Q: Which two sequences are we working from?
Target, a tRNA-specific adenosine deaminase from Nitrospirales: MTAEPSILDRDQIFMHMALGVAKEAYRAGEVPVGAVLVKEGEMIATGYNRREGLQDPTAHAELLAIRAAAEVMGSWRLTETTLYVTLEPCTMCAGAIIQSRIARLVFGTAGAGKSICDFTAETQFNHRVIVQSGILAEDCRHLLQQFFQQLREALPVPS
Starting binder, an 84-residue minibinder: HKIIKKLFKILLKLLKKEKNKKLYKRVEKYKKFFFKKYKKNKKNYKKFVKYVRLGITDLLDSDDLSEEVKKLIRKFIKYLKKKK

Co-folded model of the target and the binder:
Amino acid sequence: MTAEPSILDRDQIFMHMALGVAKEAYRAGEVPVGAVLVKEGEMIATGYNRREGLQDPTAHAELLAIRAAAEVMGSWRLTETTLYVTLEPCTMCAGAIIQSRIARLVFGTAGAGKSICDFTAETQFNHRVIVQSGILAEDCRHLLQQFFQQLREALPVPS
Amino acid sequence: HKIIKKLFKILLKLLKKEKNKKLYKRVEKYKKFFFKKYKKNKKNYKKFVKYVRLGITDLLDSDDLSEEVKKLIRKFIKYLKKKK
Repeated sequence: MTAEPSILDRDQIFMHMALGVAKEAYRAGEVPVGAVLVKEGEMIATGYNRREGLQDPTAHAELLAIRAAAEVMGSWRLTETTLYVTLEPCTMCAGAIIQSRIARLVFGTAGAGKSICDFTAETQFNHRVIVQSGILAEDCRHLLQQFFQQLREALPVPS
Repeated sequence: HKIIKKLFKILLKLLKKEKNKKLYKRVEKYKKFFFKKYKKNKKNYKKFVKYVRLGITDLLDSDDLSEEVKKLIRKFIKYLKKKK
């Protein structure tokens, strides 16, 4: 029983919103990655993976959420915002997160490549992002596994 | 917003009847959080509906859902999509 909402409680709620966005991507036939951008406790933009729908190799959930937030805020500087994303951002999106001056990144499940914590720790960047990993990681990982399992079942796999 | 409030009430009642404590608590948190945001955002209905849609959509893949609850969630989502 909680008397007051904590930062963790809020992070869990917004990560659930990002999962909702990801599940909409799933139904649209996209890899189910969802992103929610929050300022002052308020959801200001969302994005989901749309590479197939837009035939755009850069249409990642994070990048689309950043572009939408910039439009809402009327500024490229997304200061004092938190980005929630179900999957650890790739290098392209990590760069976009830094360039947009996002203050805090919260992600669910780890990616396959270089850790974003390692990427953001490098001192050549002119902006530092606070990173929180592992929020609803099991839920986030399960959704991706479910999607790729569905693809494997549609195409016979030698075993 | 009255229909959405009623749909939450029905969903919570069903989850309580089925003794799904974890999902009941999550839905209760969603209802409280979303209606609080609705008031803070000067009753911005479009944004409120988006919050609710994303939260309810997230529930759909839960393993512990009865067919009655799944049916309600699908109706809830369908209603929310019409309210764009």

A: The target belongs to the enzymes that convert adenosine to inosine in tRNA. Everything here, structures and outcomes alike, is computed from models of the two chains together; nothing has been measured.

Q: Where does the binder sit?

A: Mostly on the target helix running from I13 to E24, and beside it on the stretch from G41 to T46. Binder residues 25 to 40 belong to its second helix and 47 to 61 to its third, with N44 in the loop between. At the start, binder F33 covers target I13 and F14, L54 covers M17, V21 and M43, and R53 pairs with E24. Binder K47 pairs with E42, while D58 pairs with K23 and hydrogen-bonds to H16.

Q: Take Y30F/R53I/T57D/D61F. How does that variant compare with the start?

A: It falls far behind in the prediction, so the start remains the baseline. Y30 bonded to target H16, R53 paired with E24, D61 lay against K23, and T57 made only loose contact. The variant's pose is too uncertain to read new contacts. One plausible cost is losing the negative charge of D61 beside positive K23.

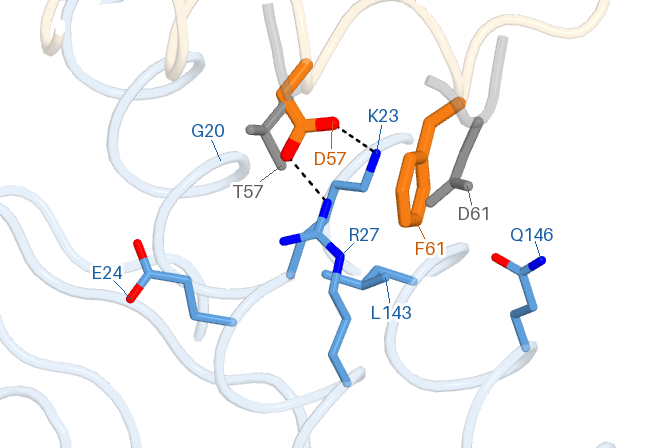
Binder mutations D61F and T57D near target K23, E24 and R27, with the old side chains gray, the new ones orange and the target's residues blue. Each close-up shows one of several predicted models, with close polar atoms joined by dashes; only those that persist from model to model count as bonds in the text.

Q: What about F48H/Y51M/G55L, also on the start?

A: This variant comes out far ahead by the score and becomes the baseline. H48 gains a hydrogen bond to target E42. M51 gives up Y51's hydrogen bonds to E42 and the M43 backbone, but rests on M17 and M43. L55 now covers I13, H16 and M17, where G55 had almost no contact. That added nonpolar surface probably helps, though the three mutations can't be separated.

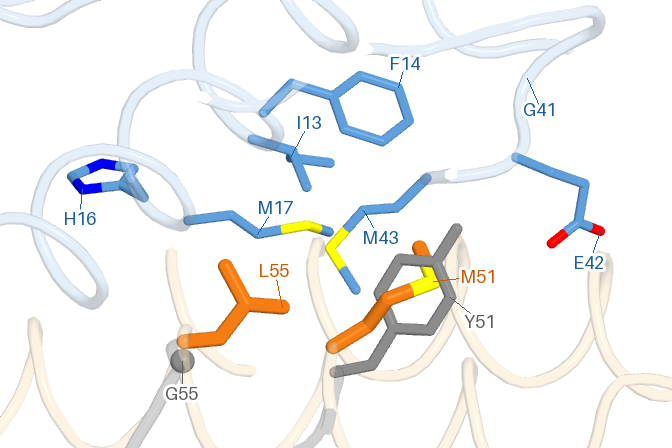
Binder mutations Y51M and G55L near target I13, H16, M17 and M43.

Q: Next, K29M/K37E/L54F/L55V?

A: It is predicted to be very harmful, and the baseline stands. M29 swaps a salt bridge with target D9 for contact with I13. F54 keeps L54's contacts and adds T46, while V55 no longer reaches I13. K37 had bonded to the G41 backbone; E37 instead sits near E42, and repulsion between the two acids is a likely part of the loss.

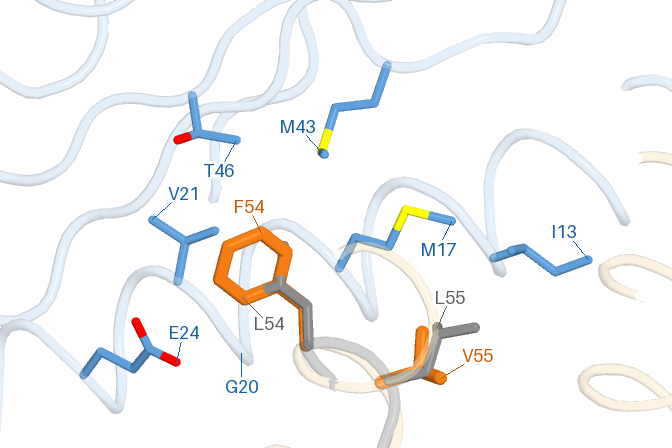
Binder mutations L54F and L55V near target I13, M17, V21 and M43.

Q: And R53Y/L54Y/T57I?

A: This one is superior by the score, and it is carried forward as the baseline. Y53 loses the salt bridge with target E24, keeping only a loose contact. Y54 covers the same M17, G20, V21 and M43 as L54 did. I57 touches K23 as well as G20, so its larger nonpolar side chain may contribute, but no variant tests it alone.

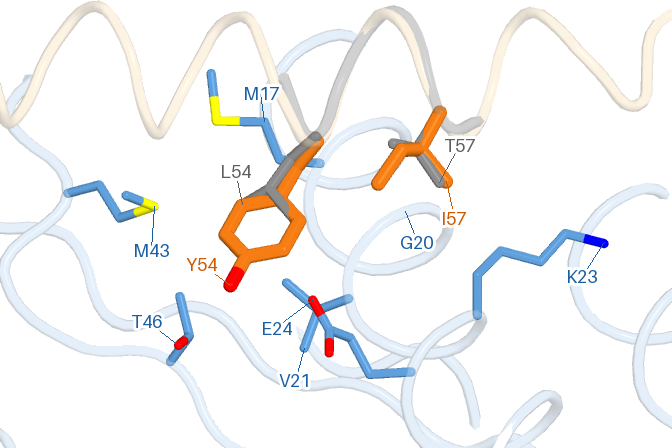
Binder mutations L54Y and T57I near target M17, G20, V21 and K23.

Q: Does K37N/K40R/V49A change the picture?

A: It comes out behind, so the baseline is kept. N37 loses the salt bridge with target E42 and the bond to the G41 backbone, while R40 gains a salt bridge with E42. Position 49 has no steady contact either way. The charge pairing seems to be moved rather than increased, and the contacts don't fully explain the drop.

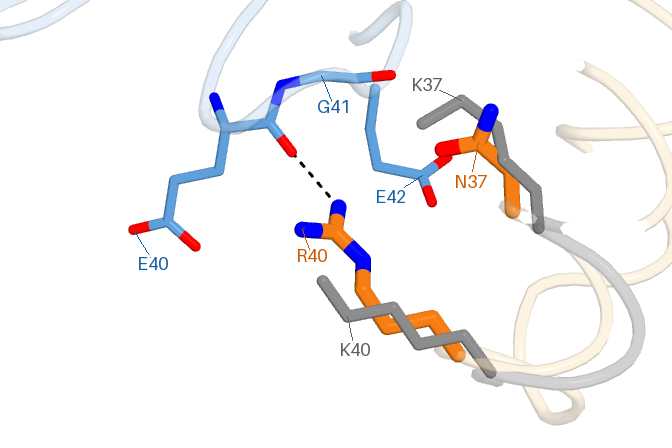
Binder mutations K37N and K40R near target E40, G41 and E42.

Q: How does F33E/K36L/L55M/D58N fare?

A: It is far inferior by the score, and the baseline is unchanged. The mutations touch F33's cover over target I13, F14 and M17, K36's salt bridge with E4, L55's contacts with I13, H16 and M17, and D58's hydrogen bond to H16. The model finds no dependable placement for the variant. A charged E33 facing that nonpolar patch is a reasonable suspect.

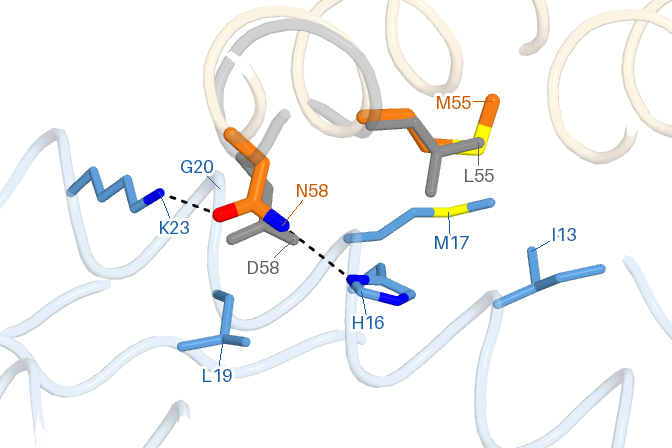
Binder mutations D58N and L55M near target I13, H16, M17 and L19.

Q: What is expected of K37Y/Y54E/D58I/D61N?

A: A large reduction in affinity, so the baseline holds. K37 paired with target E42, Y54 lay across M17, G20, V21 and M43, D58 bonded to H16, and D61 paired with K23. With no trustworthy pose, their replacements can't be traced. E54 would bring a charge to a mostly nonpolar surface, which probably counts against it.

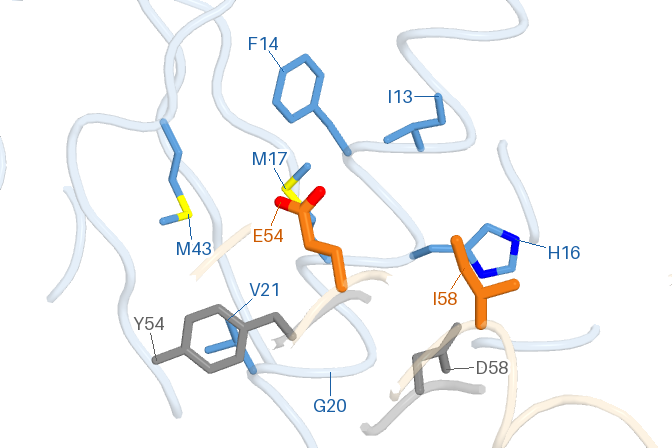
Binder mutations Y54E and D58I, laid onto the earlier design's pose, near target H16, M17, G20 and V21.

Q: Try R26G/Y30L/F33I/K47H.

A: The prediction puts it far behind, and the baseline remains. R26 had bonded to target H16, Y30 rested on H16, F33 covered I13, F14 and M17, and K47 lay loosely by E42 and M43. The variant's own contacts are unclear. G26 has no side chain to replace arginine's hold on H16, a likely loss.

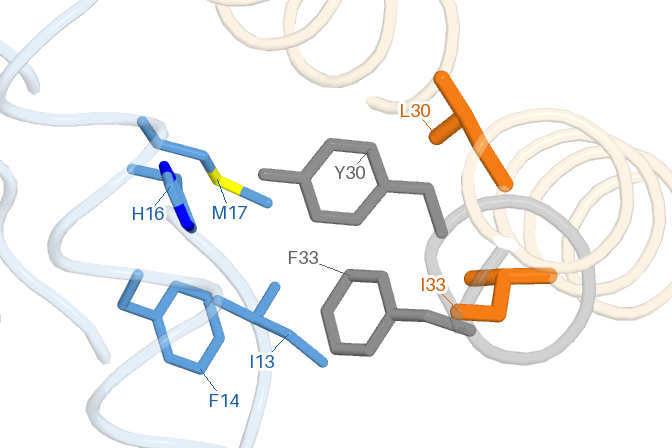
Binder mutations F33I and Y30L near target I13, F14, H16 and M17.

Q: And R26S/F33Y/K50M?

A: Predicted to be strongly harmful; the baseline is retained. S26 has no steady contact, so the hold on target H16 is gone. Y33 bonds to the G41 backbone but gives up F33's cover over I13, F14 and M17. M50 still rests on M43, as K50 did. The short S26 is probably unable to reach what R26 reached.

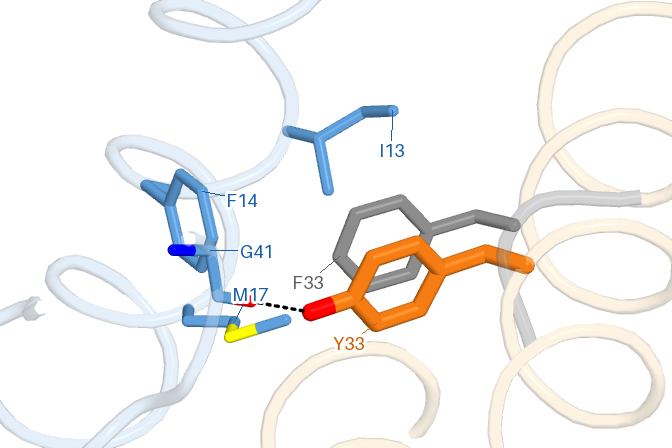
Binder mutation F33Y near target I13, F14, M17 and G41.

Q: Where does R26T/Y54G/L55V land?

A: Far behind the baseline, which therefore stays. R26 held target H16, Y54 covered M17, G20, V21 and M43, and L55 covered I13, H16 and M17. No reliable pose emerges for the variant. All three side chains shrink, so lost contact surface is the natural inference, without a way to divide the blame.

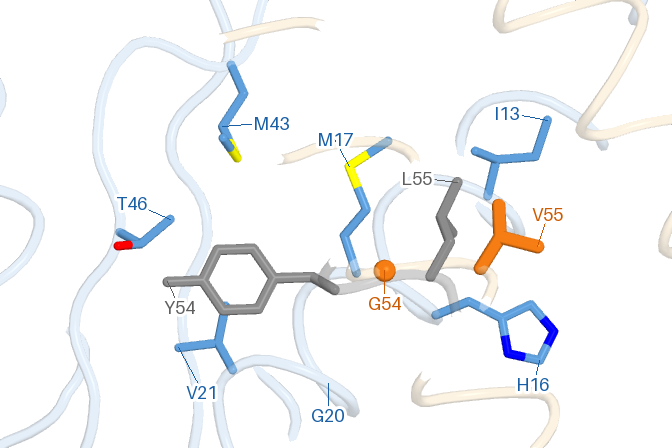
Binder mutations Y54G and L55V, laid onto the earlier design's pose, near target I13, M17, G20 and V21.

Q: What does F33Q/Y54S/L55A do?

A: It is expected to reduce affinity greatly, so it isn't carried forward. The three positions together cover target residues from I13 to V21, plus M43. The modelled placement is again too doubtful to show what replaces those contacts. Less nonpolar surface at all three positions would fit the result.

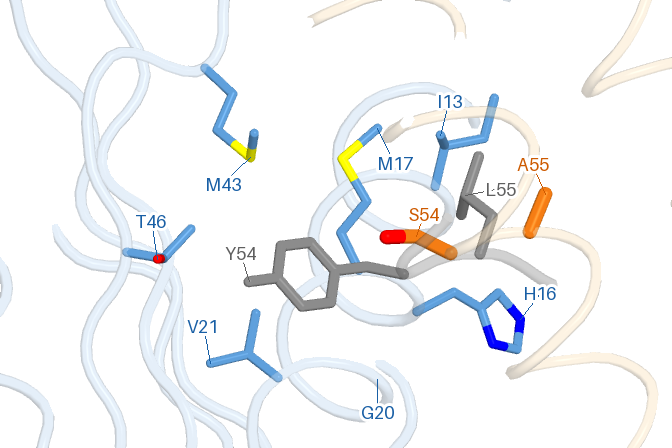
Binder mutations Y54S and L55A, laid onto the earlier design's pose, near target I13, H16, M17 and V21.

Q: Consider K37Q/N44I/D58Y.

A: This variant is behind in the prediction, though not by a wide margin, and the baseline stays. Q37 keeps the bond to the target's G41 backbone and hydrogen-bonds to E42 in place of the salt bridge. I44 rests on E42. Y58 touches H16, L19 and D139 but loses D58's hydrogen bond to H16, which may be what costs it.

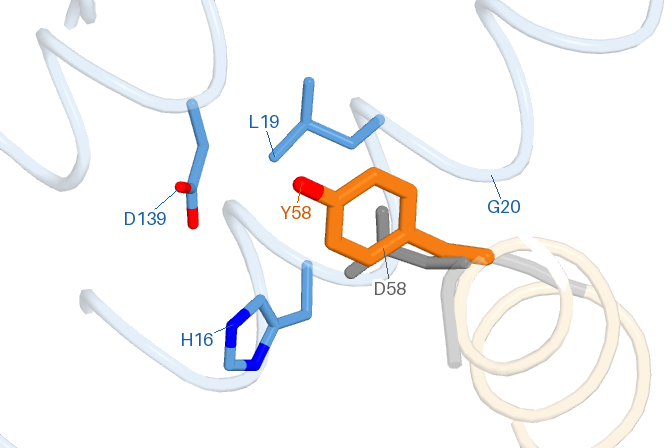
Binder mutation D58Y near target H16, L19, G20 and D139.

Q: And K29A/F33L/K37N/K47R?

A: It comes out ahead and becomes the new baseline. A29 drops the salt bridge with target D9, L33 touches F14 but no longer I13 or M17, and N37 only brushes G41 and E42. R47, though, forms a salt bridge with E42 and rests on M43 and I44. That new charge pairing may offset the losses, but the four mutations arrive together.

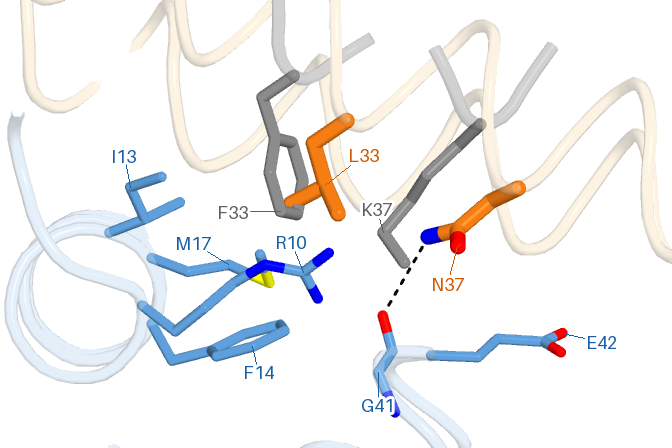
Binder mutations F33L and K37N near target I13, F14, G41 and E42.

Q: What about K25Y/R47K/Y54N?

A: It is far inferior by the score, leaving the baseline in place. K25 had a hydrogen bond to target S6, R47 its salt bridge with E42, and Y54 a broad contact with M17, G20, V21, E24 and T46. The new arrangement can't be read with confidence. N54, smaller and more polar than tyrosine, probably covers that surface poorly.

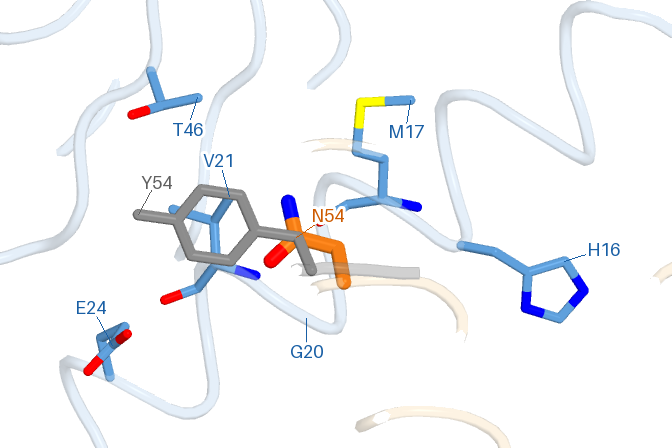
Binder mutation Y54N, laid onto the earlier design's pose, near target M17, G20, V21 and E24.

Q: And L33H/K40Y/R47M/D58L?

A: Predicted to be very harmful, so the baseline is kept. L33 rested on target F14, K40 paired with E40, R47 with E42, and D58 with K23 while also bonding to H16. The variant has no dependable pose. Three of the four mutations remove a charge that was paired with the target, a likely reason for the fall.

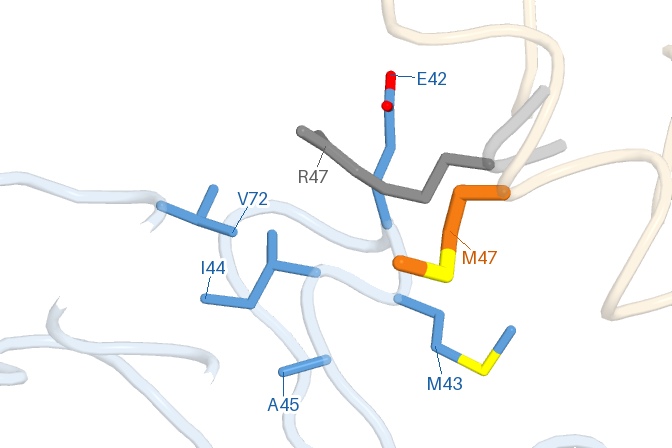
Binder mutation R47M near target E42, M43, I44 and V72.

Q: Which design leads overall?

A: The baseline set by K29A/F33L/K37N/K47R, which also carries F48H/Y51M/G55L and R53Y/L54Y/T57I. It is predicted to be far superior to the start.
Best design: HKIIKKLFKILLKLLKKEKNKKLYKRVEAYKKLFFKNYKKNKKNYKRHVKMVYYLIIDLLDSDDLSEEVKKLIRKFIKYLKKKK

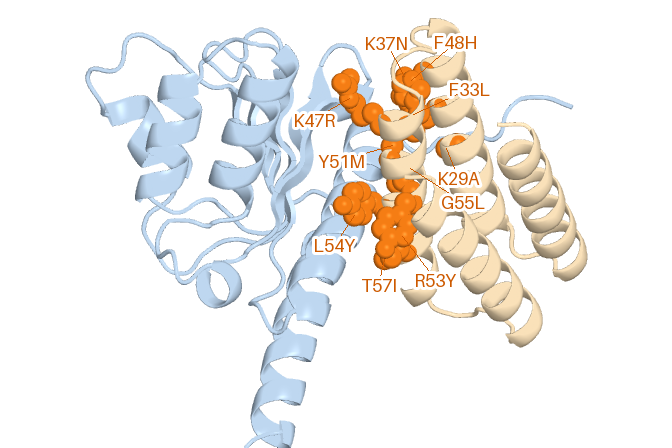
The whole complex, target pale blue and binder pale orange, with the side chains that differ from the start as orange spheres.

Q: So what does this target want from a binder?

A: The predictions favor a nonpolar center with charged contacts around it. Facing target I13, H16 and M17, leucine at 55 looks best: valine, methionine and alanine all appear in variants that fall far behind. At 54, a large side chain suits M17, G20 and V21. Tyrosine and, earlier, leucine serve there, while glutamate, glycine, serine and asparagine appear only in large losses. Position 33 near F14 accepts phenylalanine or leucine; polar or charged replacements do badly, and so does the variant with isoleucine.

Around that center, keep R26 for H16, D58 for H16 and K23, and D61 for K23. Every variant that changes one of them loses ground. Arginine at 47 suits acidic E42, and lysine at 47 also served in earlier baselines. Position 37 tolerates asparagine in the best design, but an acid there faces E42 and is best avoided. These mutations nearly always came in groups, so each lesson is a lean, not a proof.